# Substitutions in an antibody Fv modelled against an RCK N-terminal domain-containing protein

The starting design is an antibody Fv that sits across a helix, a loop and the adjoining strands of its target, an RCK N-terminal domain-containing protein from Chloroflexota.

Target sequence: MYIIISGMNNITINLAKKFISDGNEITFIGLDKNKAEEIEKDIGFVTVLGNSYNKSTLIEAGIERANFFVASNMEDEINFLSIKLAKHLNNEIISICLVNKISNKKNFSGEDFDFALEYDEIISDTLNSFIANKFDQLIYTNTDNHTEIRVISVGNDSNLIGKTLNDIDLSKESEVIAIISSSGSISHNLSNTLNPLDKIIIQSTIIYKNNE

Starting design: VH: EVQLQESGPSLVKPSQTLSLTCSVTGDSVTSKARSWIRKFPGNKLEYMGYIHVFGIANYHPSLKSRISITRDTSKNQYYLQLNSVTTEDTATYYCASYGPRVWGAGTTVTVSS VL: DIVLTQSPATLSVTPGDSVSLSCRASQSVSQKLHWYQQKSHESPRLLIKYADTRVSGIPSRFSGSGSGTDFTLSINSVETEDFGMYFCQQGLLRLATFGGGTKLEIK

Binder residues carry the prefix H: (heavy chain) or L: (light chain), and target residues have none. Numbering is sequential along each chain and follows no antibody scheme. The heavy chain covers the helix end at K41 to I43 and a nearby patch around I20. The light chain meets the charged helix face at K33, E37 and E40, along with the strands bearing T27 and V48. Both chains touch F45 in the target loop.

All structures and binding effects here are model predictions, so experiments might show otherwise. Each mutant is compared with the parent sequence, meaning the best design so far.

(1) L:Y50R + L:L92K replaces a tyrosine that lies against K33, E37 and L49 and hydrogen-bonds to E40, and a leucine that touches V48. Per the model, the pair probably impairs recognition severely, and it is discarded. No reliable pose emerges, so the new contacts are unknown. Flexible cations may be poor replacements for these packing side chains.

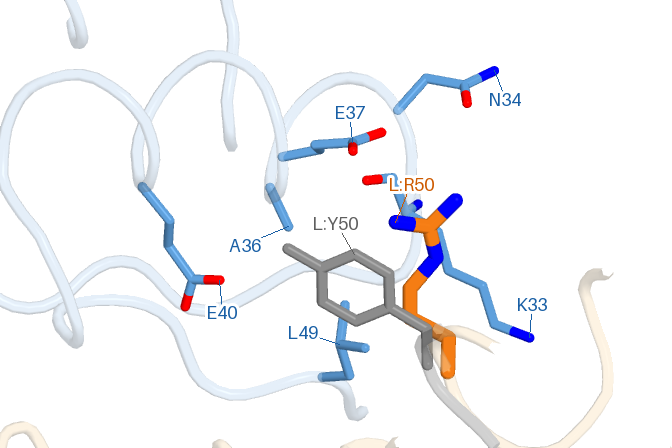
L:Y50R overlaid on the parent pose near K33, E37, E40 and L49, with the old side chain gray, the new one orange and target residues blue. In every panel, a dashed line is a polar contact in that particular model; the description keeps to bonds found in a majority of the models.

(2) L:D52V + L:R94F changes an aspartate paired with K33 and an arginine that pairs with E25 and hydrogen-bonds to I26 and T27. Predicted engagement with the target fades, and the parent sequence stays. L:V52 hardly reaches K33, while L:F94 rests on Y2 and keeps the backbone bond to F45. The added nonpolar contact apparently cannot repay the lost salt bridges and hydrogen bonds.

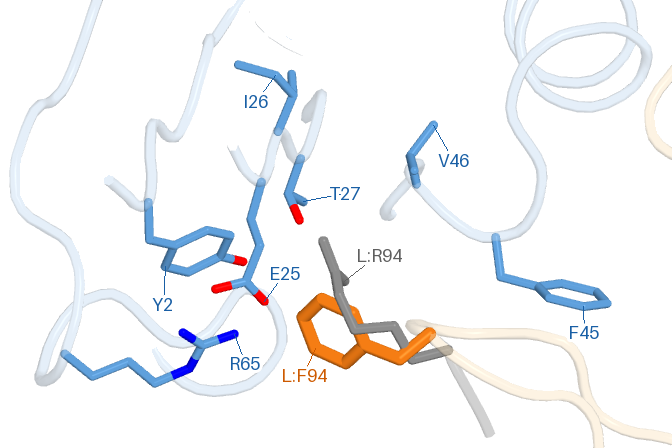
L:R94F with target residues Y2, E25, I26, T27 and F45.

(3) H:Y50W + H:V53Y alters a tyrosine that lies along I43 to F45, bonding to their backbone, and a valine that contacts D42. Swapped into the parent sequence, the pair greatly impairs modelled binding and is dropped. The binder cannot be placed with confidence. One or both larger rings may crowd the helix end and loop.

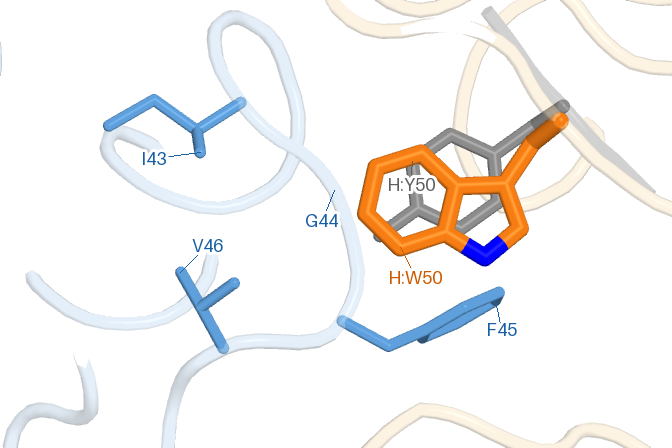
H:Y50W beside target residues I43, G44, F45 and V46.

(4) H:F54N + L:Y50W exchanges the phenylalanine resting on K17, I20 and S21 and the tyrosine bonded to E40. The result is predicted to be a looser binder and is not kept. H:N54 touches only I20, and L:W50 still lies against the helix but makes none of the tyrosine's hydrogen bonds. Reduced packing and lost polar contacts could both contribute.

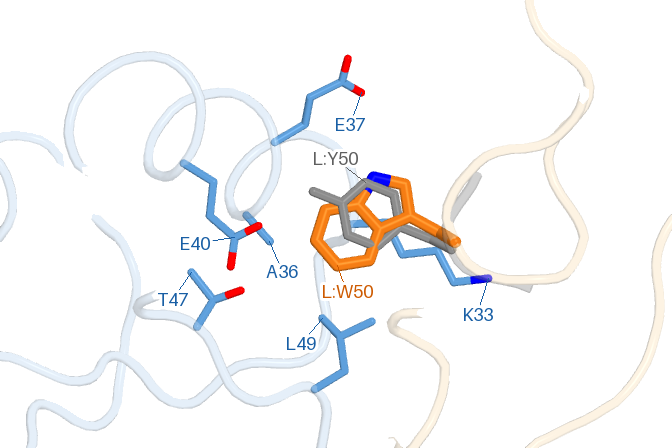
L:Y50W with target residues K33, A36, E37, E40 and L49.

(5) H:A33P + H:Y98L replaces an alanine whose backbone bonds to that of K41 and a tyrosine lying against E40 and K41. In the model this seems to hurt binding badly, and the parent sequence stands. H:P33 touches K41 to I43, and H:L98 touches E40, G44 and F45. The backbone bonds to K41 and, from H:V53, to D42 disappear. Proline lacks an amide hydrogen and restricts the backbone, making it a plausible but unisolated cause.

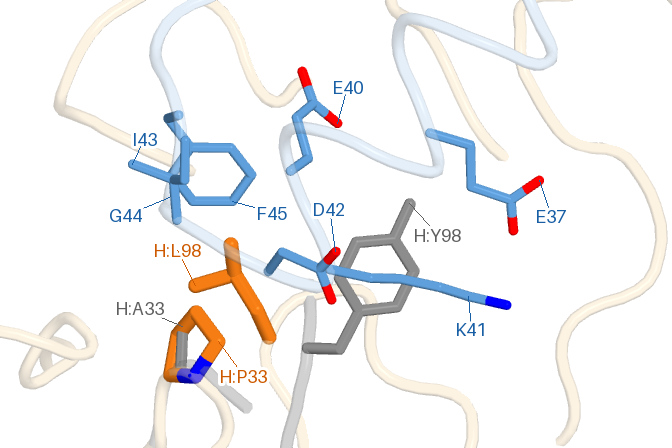
H:A33P + H:Y98L along target residues E40 to F45.

(6) H:Y50F + L:R94L changes the tyrosine bonded to the I43 and F45 backbone and the arginine paired with E25. The binder ends up with far worse predicted binding, and neither substitution is retained. There is no dependable pose to interpret. Removing polar groups from both sites at once may be too costly, although their shares cannot be separated.

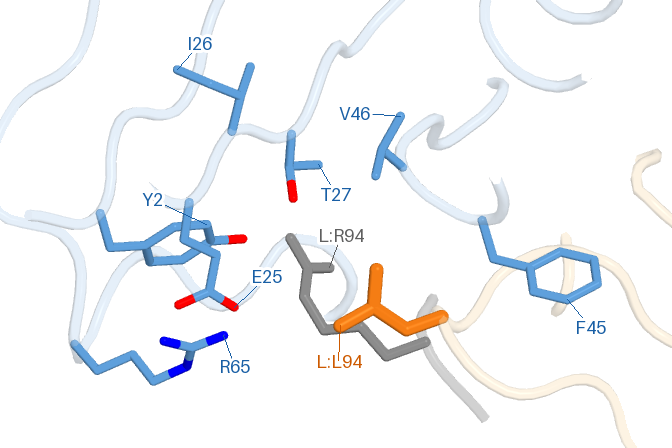
L:R94L overlaid on the parent pose near E25, I26, T27 and F45.

(7) L:L92D + L:L93R replaces two leucines on V48, the second of which also touches T27, V46 and A61. Per the model, recognition probably suffers, so the parent sequence is unchanged. L:D92 sits near the like-charged E60, L:R93 bonds to the E60 backbone, and F45 loses hydrogen bonds from H:Y50 and L:R94. This largely nonpolar patch seems ill suited to charged side chains.

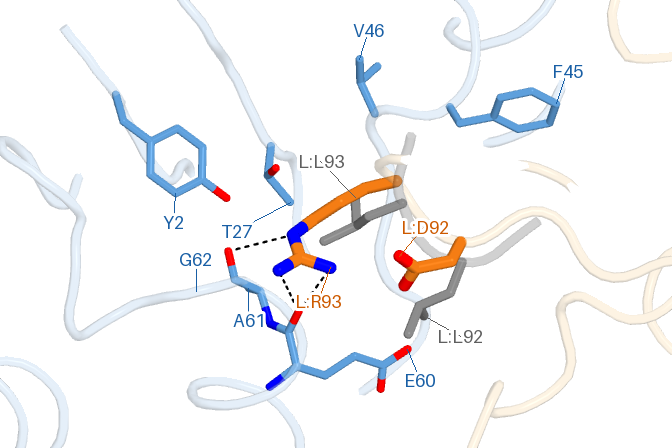
L:L92D + L:L93R with target residues T27, V46, E60 and A61.

(8) H:Y50L + L:L92F alters the tyrosine along I43 to F45 and the leucine on V48. Computed engagement remains about steady, and the pair is not adopted. H:L50 retains only packing against F45, while L:F92 spans V48 and E60, and L:R94 adds a bond to the F45 backbone. The tyrosine's hydrogen bonds thus appear dispensable here, or else the new contacts offset their loss.

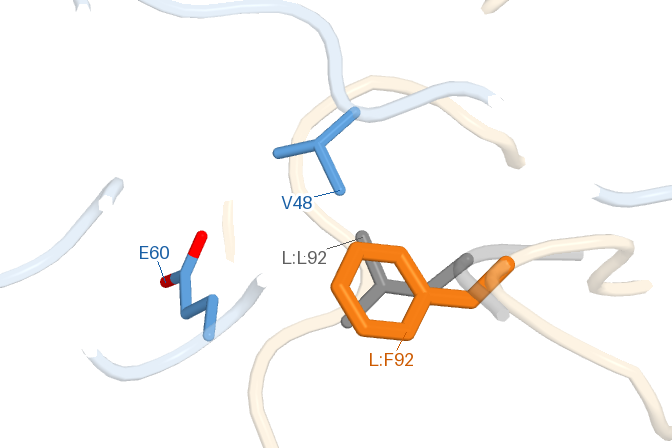
L:L92F with target residues V48 and E60.

(9) H:F54L + L:K32Y changes the phenylalanine on K17, I20 and S21 and a lysine that pairs with E40 and bonds to T47. Introduced into the parent sequence, the pair sharply reduces predicted binding and is rejected. H:L54 still touches K17 and I20. L:Y32 packs and hydrogen-bonds along T47 to L49, but the salt bridge is gone, suggesting that charge pairing with E40 may matter more than extra strand contact.

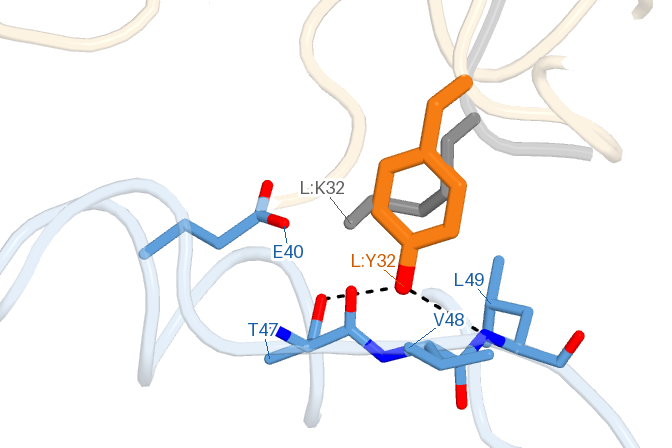
L:K32Y with target residues E40, T47, V48 and L49.

(10) H:Y98M + L:G91T replaces the tyrosine against E40 and K41 and a glycine that only grazes E40 and F45. The pair is expected to make a tighter binder, and this mutant becomes the parent sequence. H:M98 lies against G44 and F45, L:T91 also meets F45, and H:R101 switches its salt bridge from E37 to E40. Fuller enclosure of the F45 ring probably explains the gain, though neither substitution is tested alone.

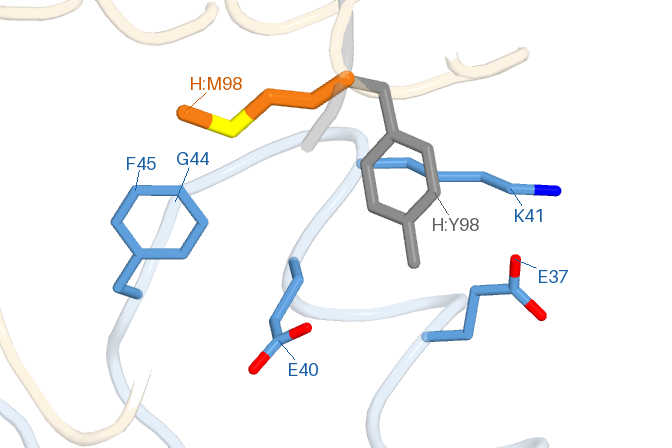
H:Y98M with target residues E40, K41, G44 and F45.

(11) H:H52N + H:V53T alters a histidine touching I20 and I43 and the valine whose backbone bonds to D42. This seems to help modelled binding, and both substitutions join the parent sequence. H:N52 hydrogen-bonds to the I43 backbone. H:T53 keeps the valine's contacts and adds bonds to the D42 side chain and backbone. Small polar residues likely suit this helix end, where backbone groups lack helical partners, and threonine supplies a hydroxyl within a valine-like shape.

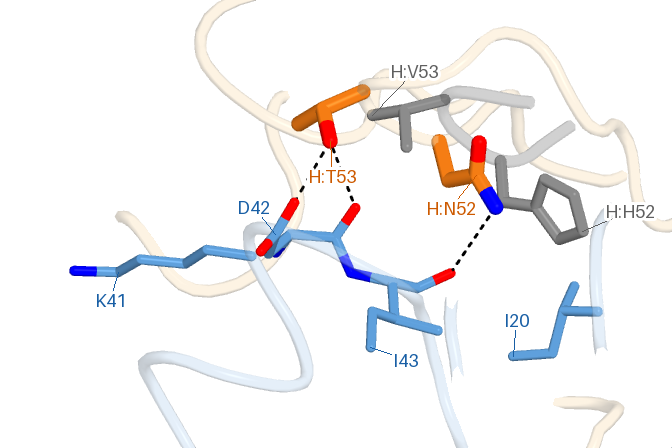
H:H52N + H:V53T with target residues I20, K41, D42 and I43.

(12) H:N52H + L:L93M returns the asparagine bonded to I43 to histidine and replaces the leucine on T27, V46, V48 and A61. The binder ends up binding far worse in the model, and the mutant is set aside. H:H52 keeps the I43 bond, L:M93 loses only V46, and some packing by H:F54, H:I56 and L:S30 lapses. These modest changes do not explain so large a drop.

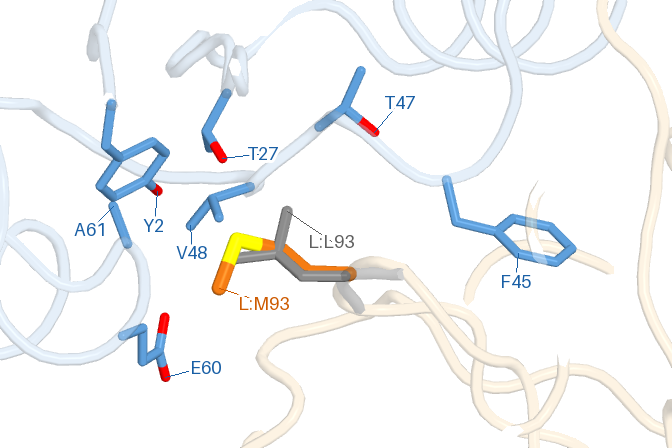
L:L93M with target residues T27, V48 and A61.

(13) L:Y50H + L:T91M exchanges the tyrosine spanning K33, E37, E40 and L49 and the threonine on F45. Per the model, the pair probably impairs recognition, and it is not carried forward. L:M91 touches both E40 and F45, but L:H50 reaches only K33. The smaller ring is the likelier liability, as it gives up the E40 hydrogen bond and most of the packing.

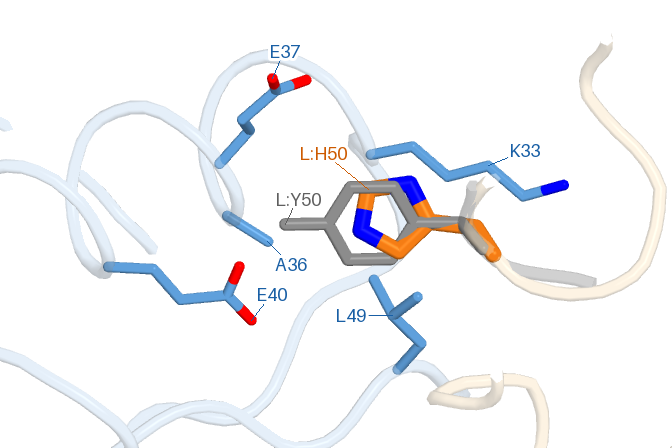
L:Y50H with target residues K33, E37, E40 and L49.

(14) H:T53Y + H:P100S changes the threonine bonded to D42 and a proline with no persistent target contact. Predicted engagement weakens, and the parent sequence is retained. H:Y53 holds D42 only backbone to backbone, and H:S100 finds no lasting partner on the target. Loss of the threonine's bonds is a reasonable explanation, although removing proline could also loosen CDR-H3.

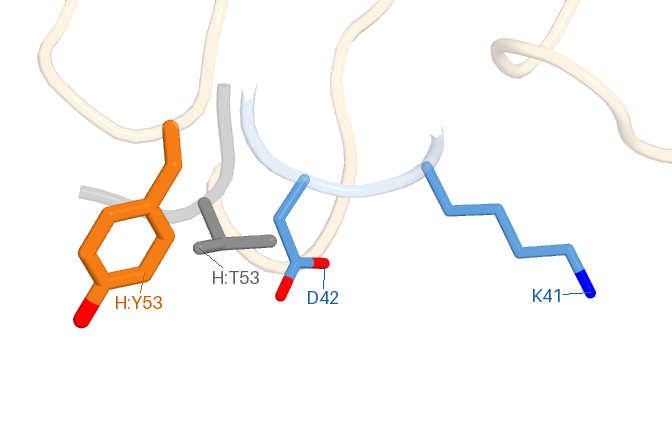
H:T53Y beside target residues K41 and D42.

(15) H:K32G + L:Y50N replaces a lysine that just brushes K41 and the tyrosine lying across the charged helix face. Placed in the parent sequence, the pair strongly impairs computed binding and is discarded. H:G32 remains marginal to the interface, and L:N50 scarcely reaches K33, E37 or L49. Bonds from H:N52 to I43 and from H:T53 to the D42 side chain also vanish. Asparagine is probably too short for its site, and glycine may unsettle the neighbouring heavy-chain loops.

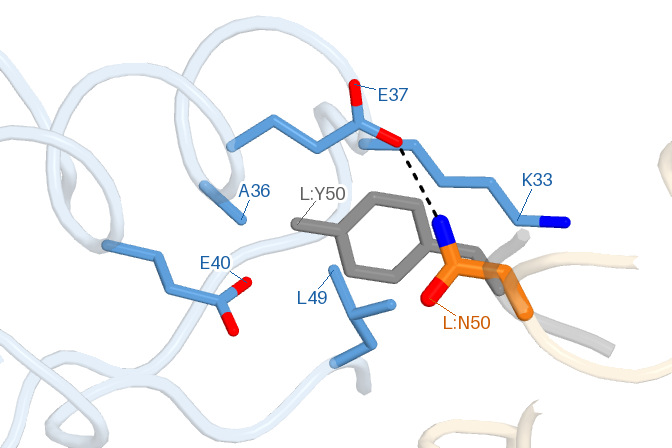
L:Y50N with target residues K33, E37, E40 and L49.

(16) H:F54I + H:G99R alters the phenylalanine now on K17, I20 and I43 and a glycine that skims K41. The model suggests a looser binder, so the parent sequence stays. H:R99 gains a salt bridge with E37, but H:I54 loses I43, H:I56 leaves S21, and L:Y50 loses its backbone bond to K33. The new charge pair apparently fails to offset a poorer fit elsewhere.

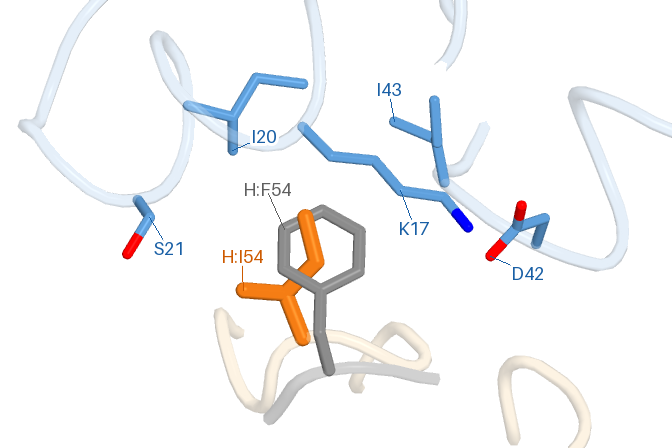
H:F54I with target residues K17, I20, S21 and I43.

(17) L:S30D + L:L92F changes a serine that hydrogen-bonds to L49 and E60 and the leucine on V48. The binder ends up with worse predicted binding, and the pair is dropped. L:D30 keeps its L49 contacts but brings negative charge near E60, while L:F92 covers V48 and E60. H:N52 and H:T53 also lose hydrogen bonding. Because L:L92F is tolerated in mutant 8, albeit in another background, repulsion from the aspartate is the likelier cause.

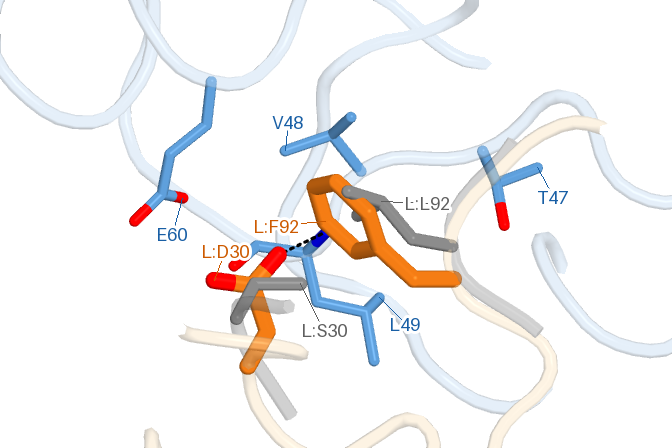
L:S30D + L:L92F with target residues T47, V48, L49 and E60.

The best design overall is mutant 11, which carries H:H52N + H:V53T + H:Y98M + L:G91T. Its predicted binding is far better than that of the starting design, and its interface is modelled with confidence.

Final design: VH: EVQLQESGPSLVKPSQTLSLTCSVTGDSVTSKARSWIRKFPGNKLEYMGYINTFGIANYHPSLKSRISITRDTSKNQYYLQLNSVTTEDTATYYCASMGPRVWGAGTTVTVSS VL: DIVLTQSPATLSVTPGDSVSLSCRASQSVSQKLHWYQQKSHESPRLLIKYADTRVSGIPSRFSGSGSGTDFTLSINSVETEDFGMYFCQQTLLRLATFGGGTKLEIK

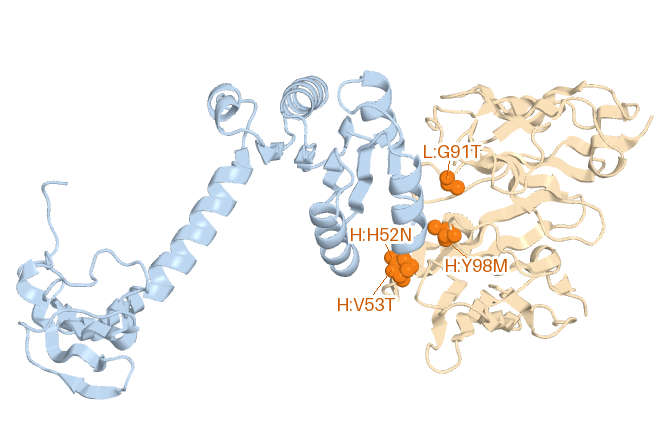
The final complex, with the target pale blue, the binder pale orange and the side chains that differ from the start shown as orange spheres.

Against this target, the predictions favor a binder that surrounds F45 with packing side chains and hydrogen-bonds to the adjacent helix end. H:M98 and L:T91 together add to the enclosure formed by H:Y47, H:Y50 and L:A96. The small polar pair H:N52 and H:T53 serves I43 and D42, while the H:A33 backbone holds K41 and the H:F54 ring covers the I20 patch.

On the light chain, the predictions favor tyrosine at L:50, where it combines broad packing with a hydrogen bond to E40. They also favor complementary charges at L:K32, L:D52 and L:R94, facing E40, K33 and E25 respectively, and nonpolar residues over V48, with leucine at L:93.

Changes they disfavor include acidic residues near E60, charges on the V48 patch, proline at H:33, a bulky ring at H:53, and trading an existing salt bridge for more packing. Since the substitutions all come in pairs, each single-position preference remains an inference.